The target is the addiction module toxin RelE.

Target sequence: MVEKRLLWSGTSKADLKAFPADARRVAGYQLWLVQLGRNPDDWKPLPTVGIGVKEIRIHTGREHRVIYIASFGEGIYVLHAFEKKTRKTSKPDLELAGSRLREVIRRHRAREAERR

Starting antibody Fv, numbered sequentially along each chain: VH: DVQLQESGPSLVKPSQTLSLTCSVTGDSITSRSWSWIRKFPGNRLEYMGFVYNPENLGYNPSLKSRISITRDTSKNQYYLDLNSVTTEDTATYYCANRAGYYWGQGTLVTVSA VL: DIVLTQSPATLSVTPGNSVSLSCRASQSIHFLLHWYQQKSHESPRLLIKYASIRVSGIPSRFSGSGSGTDFTLSINSVETEDFGMYFCQQTYQENYTFGGGTKLEIK

All structures and binding outcomes here are computational predictions, not experimental measurements.

## VH A99H

The VH A99H mutation is expected to reduce affinity sharply. In the starting Fv, which serves as the working design, this CDR-H3 alanine rests against target D41. With histidine, the complex cannot be modelled reliably, possibly because the ring needs more room than the methyl group it replaces.

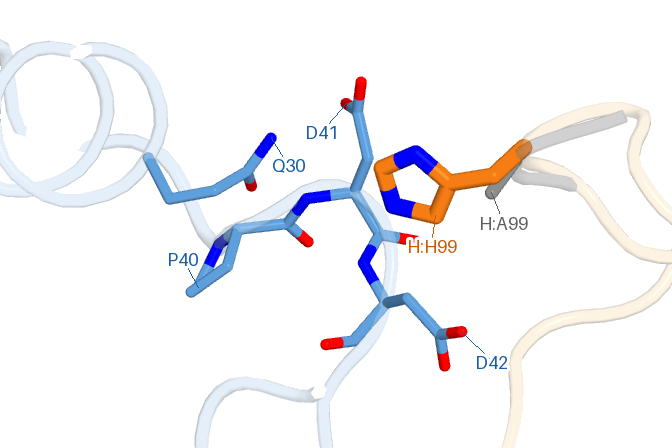
VH A99H is overlaid on the earlier pose, with the old side chain in gray, the new one in orange and target Q30, P40, D41 and D42 in blue. The close-ups each come from a single predicted structure, whose polar contacts are dashed; the text follows the consensus of the predictions, so the two can differ.

## VL I53Y

A large loss of affinity is expected from VL I53Y in CDR-L2. The isoleucine only grazes target R25 and V26, yet the tyrosine mutant has no well-defined binding mode. Such light contacts do not explain the size of the loss, although an aromatic ring may fit poorly beside this target helix.

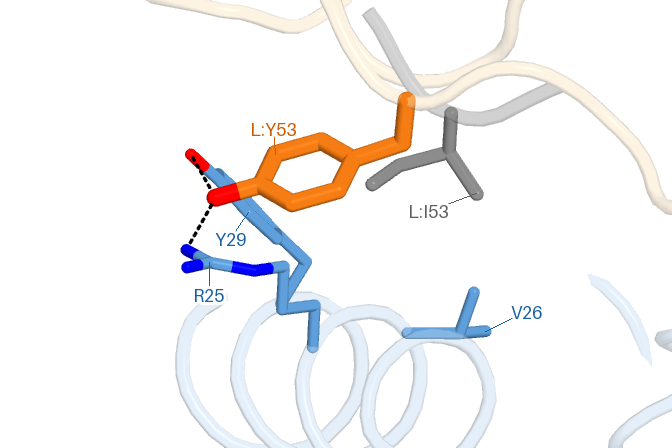
VL I53Y is shown with target R25, V26 and Y29.

## VH Y52W

In CDR-H2, VH Y52W is expected to reduce affinity. The tyrosine lies against target W43 and P45, whose rings offer a good surface for an aromatic partner. Tryptophan is also aromatic, but the mutant's placement is uncertain, which suggests that size and shape matter here too.

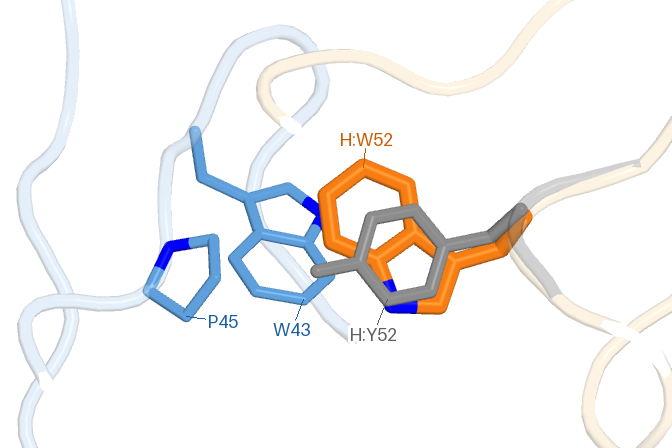
VH Y52W is overlaid on the earlier pose beside target W43 and P45.

## VL T91Q

The CDR-L3 mutation VL T91Q is expected to reduce affinity. The threonine makes a backbone hydrogen bond with target R38, whereas no dependable contacts can be assigned to the glutamine. A backbone bond could in principle survive substitution, so the short, branched threonine may help to shape the loop.

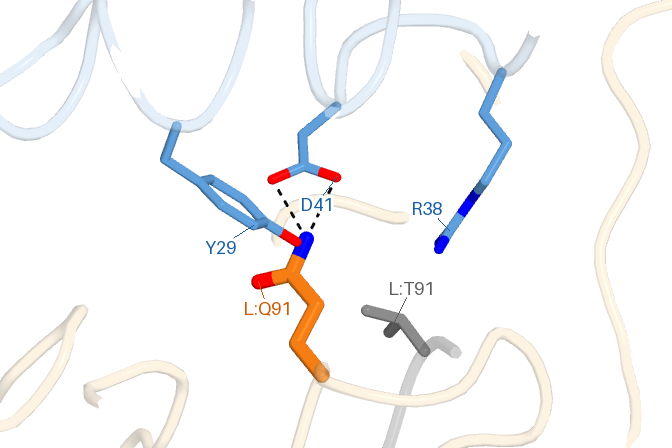
VL T91Q is shown with target Y29, R38 and D41.

## VH Y101I

VH Y101I is expected to reduce affinity greatly. This CDR-H3 tyrosine sits against target H59, and its replacement leaves the docking unresolved. A branched aliphatic side chain probably cannot reproduce the reach and flat face that tyrosine presents to the histidine.

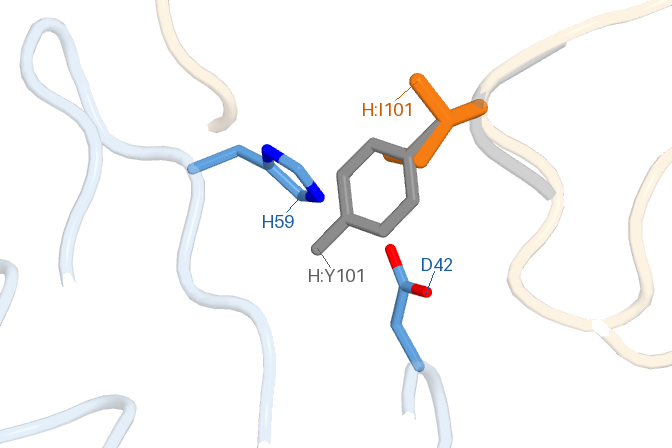
VH Y101I is overlaid on the earlier pose beside target D42 and H59.

## VL I53P

Introducing proline into CDR-L2 through VL I53P is expected to reduce affinity substantially. The isoleucine's marginal contacts with target R25 and V26 give way to an uncertain complex. Proline may distort the backbone, but tyrosine also fares badly here, so isoleucine's particular shape may matter more than its contacts suggest.

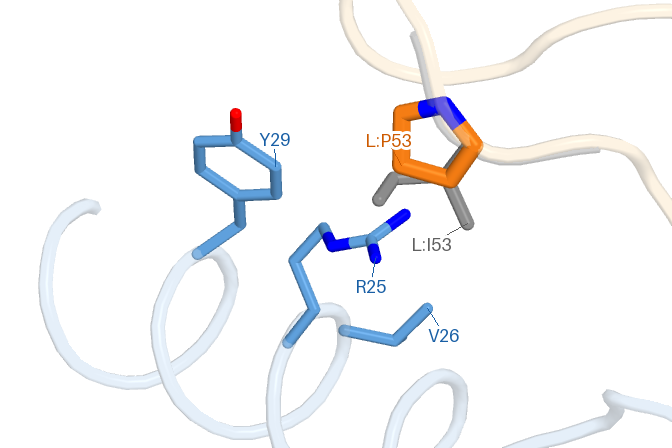
VL I53P is overlaid on the earlier pose beside target R25, V26 and Y29.

## VL Y92R

With VL Y92R in CDR-L3, affinity is expected to fall steeply. The tyrosine forms a backbone hydrogen bond with target R38, while the arginine mutant cannot be placed with confidence. One plausible cause is the exchange of a largely hydrophobic side chain for a positive charge near a target arginine.

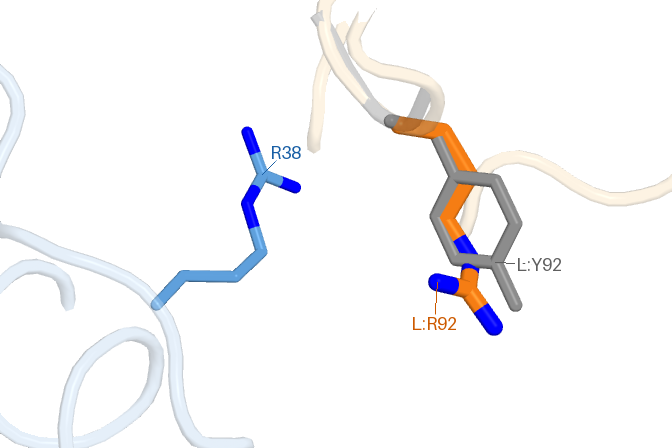
VL Y92R is overlaid on the earlier pose beside target R38.

## VL L32I

The CDR-L1 mutation VL L32I is expected to enhance affinity greatly over the still unchanged starting Fv. Leucine only brushes target W32 and L33, whereas isoleucine packs against target Y29. The two side chains are isomers, so the gain probably reflects a better fit to the tyrosine when the branch lies closer to the backbone. This mutant becomes the working design.

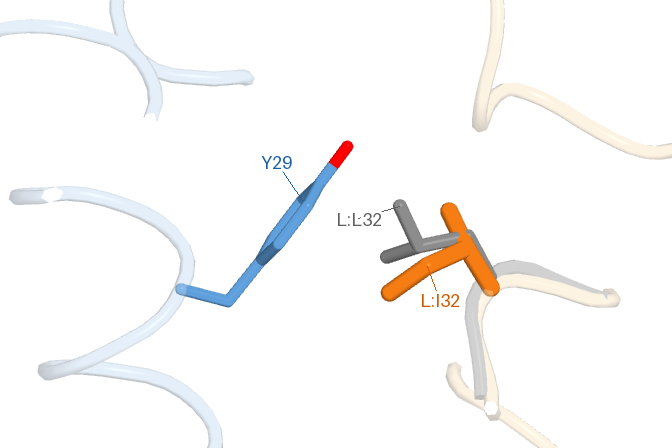
VL L32I is shown with target Y29, with the earlier binder overlaid on the new pose.

## VL E94L

Relative to the new working design, VL E94L is expected to reduce affinity sharply. The CDR-L3 glutamate lies along target R38 and forms a salt bridge with it, but the mutant yields no trustworthy arrangement. Leucine could offer packing but cannot pair with a charge, so the salt bridge is probably important. Glutamate is retained.

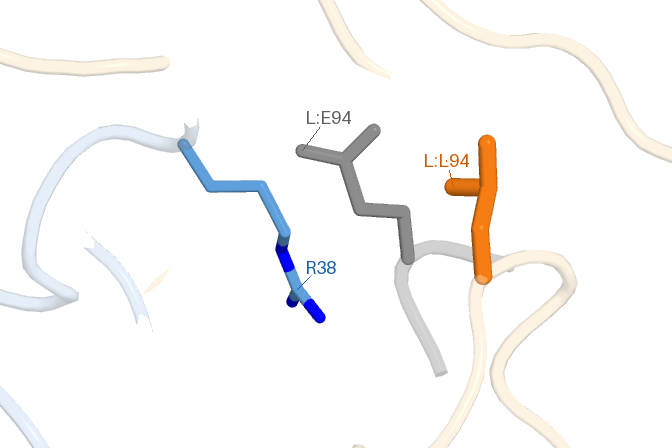
VL E94L is shown with target R38.

## VL F31Y

Adding a hydroxyl through VL F31Y is expected to cause a large drop in affinity. The CDR-L1 phenylalanine nestles against target R25 and Y29, and with tyrosine the binding mode becomes unclear. The hydroxyl may crowd this site or be buried without a hydrogen-bonding partner. Phenylalanine stays.

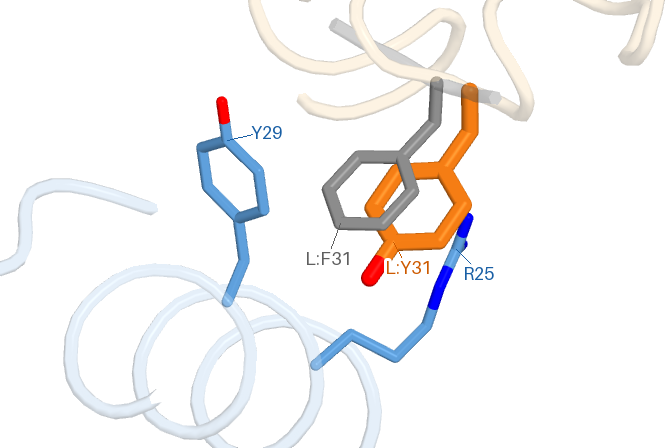
VL F31Y is shown with target R25 and Y29.

## VL Y92L

VL Y92L is expected to enhance affinity. In the working design, this CDR-L3 tyrosine contacts target W32 as well as making the backbone hydrogen bond with target R38. Leucine preserves both interactions and adds packing against target Y29. Together with the earlier arginine result, this suggests that the two target rings favor a compact hydrophobic neighbor. The mutation is carried forward with VL L32I.

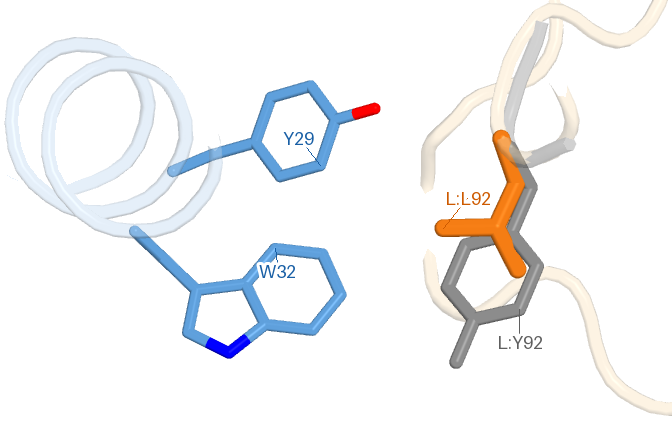
VL Y92L is shown with target Y29 and W32.

## VL H30R

A gain in affinity is expected from VL H30R in CDR-L1. Histidine has no persistent contact with the target, while the longer arginine just reaches target Y29 and W32. Arginine can interact favorably with aromatic rings, but these contacts are too faint to explain the gain convincingly. The mutation joins the working design.

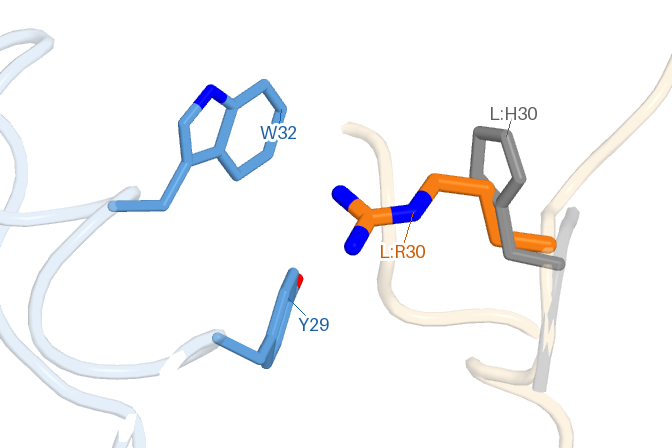
VL H30R is shown with target Y29 and W32.

## VL Y96R

In CDR-L3, VL Y96R is expected to enhance affinity. Tyrosine scarcely meets target D41, whereas arginine forms a salt bridge with it, a likely source of the gain.

Other contacts shift as well. VH Y52 regains its starting contact with target P45, VH R98 gains a hydrogen bond to the backbone of target P40, and VL K49 recovers its salt bridge with target D41. VL Y50 loses its hydrogen bond to that aspartate. The benefit may therefore arise partly from this wider rearrangement. The working design takes on the mutation.

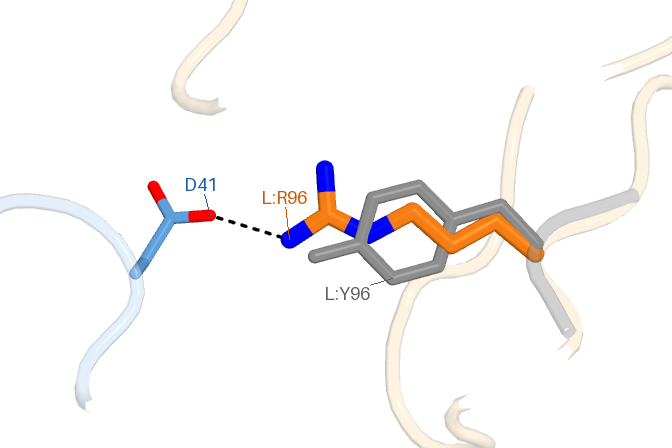
VL Y96R is shown with target D41.

## VH Y52L

The CDR-H2 mutation VH Y52L is expected to reduce affinity greatly. Tyrosine spans target W43 and P45, but leucine reaches only the tryptophan. The hydrogen bond from VH R98 to target P40 and the salt bridge from VL K49 to target D41 also disappear, while VL Y50 again bonds to that aspartate. Since both the smaller leucine and the larger tryptophan fare worse, tyrosine appears well sized for this patch, and it is kept.

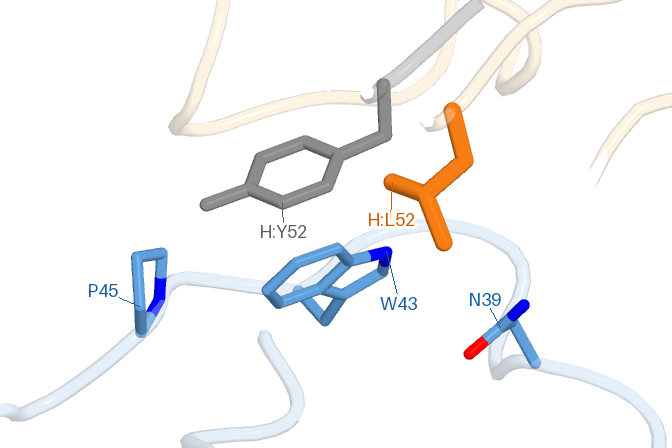
VH Y52L is shown with target N39, W43 and P45.

## VL R30G

VL R30G is expected to leave affinity essentially unchanged. The glancing contacts of the CDR-L1 arginine with target Y29 and W32 are lost, and glycine makes no lasting ones of its own. Those contacts thus seem dispensable, and the earlier gain may owe more to removing histidine than to adding arginine. The working design keeps arginine.

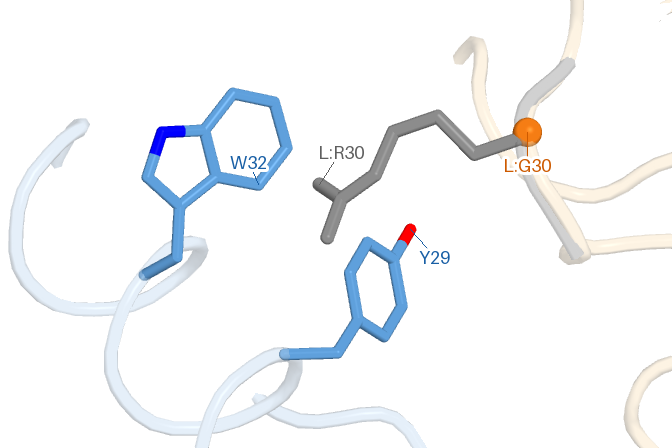
VL R30G is shown with target Y29 and W32.

## Final design and target preferences

The best design of the series carries VL H30R, L32I, Y92L and Y96R, with VH unchanged. Its interface is modelled with confidence, and the mutations together are expected to enhance affinity greatly over the starting Fv.

Final sequence: VH: DVQLQESGPSLVKPSQTLSLTCSVTGDSITSRSWSWIRKFPGNRLEYMGFVYNPENLGYNPSLKSRISITRDTSKNQYYLDLNSVTTEDTATYYCANRAGYYWGQGTLVTVSA VL: DIVLTQSPATLSVTPGNSVSLSCRASQSIRFILHWYQQKSHESPRLLIKYASIRVSGIPSRFSGSGSGTDFTLSINSVETEDFGMYFCQQTLQENRTFGGGTKLEIK

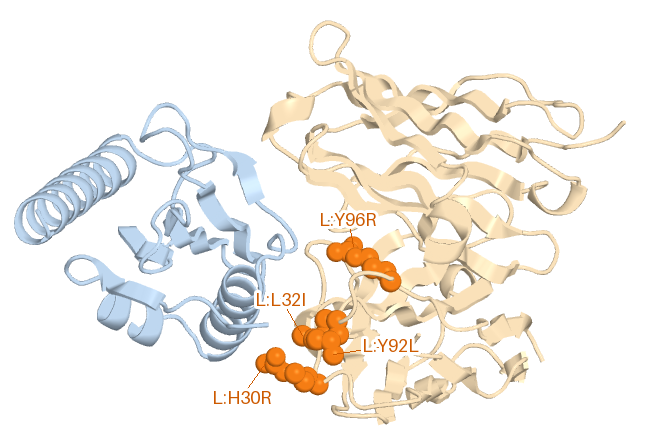
The whole final complex is shown with the target in pale blue, the binder in pale orange and the side chains that differ from the start as orange spheres.

The predictions favor closely fitted hydrophobic side chains along the target helix bearing Y29 and W32. VL F31, I32 and L92 converge on target Y29, with the leucine also covering target W32. VL Y50 packs against target V26 and Y29 and hydrogen bonds to target Q30, and VL I53 now rests against target D22 and T60.

They also favor complementary charges at the adjoining target loop. Target R38 takes an acidic partner at VL E94 and a backbone hydrogen bond with VL L92, while target D41 takes basic partners at VL R96 and the framework residue VL K49. On the target strands, tyrosine is preferred both at VH 52, against target W43 and P45, and at VH 101, against target H59.

The predictions argue against extra bulk at VH A99, a longer side chain at VL T91, a hydroxyl on VL F31, and tyrosine or proline at VL 53. Near target R38, they disfavor adding a positive charge at VL 92 or removing the negative one at VL 94. VL 30 accepts arginine and glycine about equally, but at the packed positions even a shifted methyl group can greatly change the predicted affinity.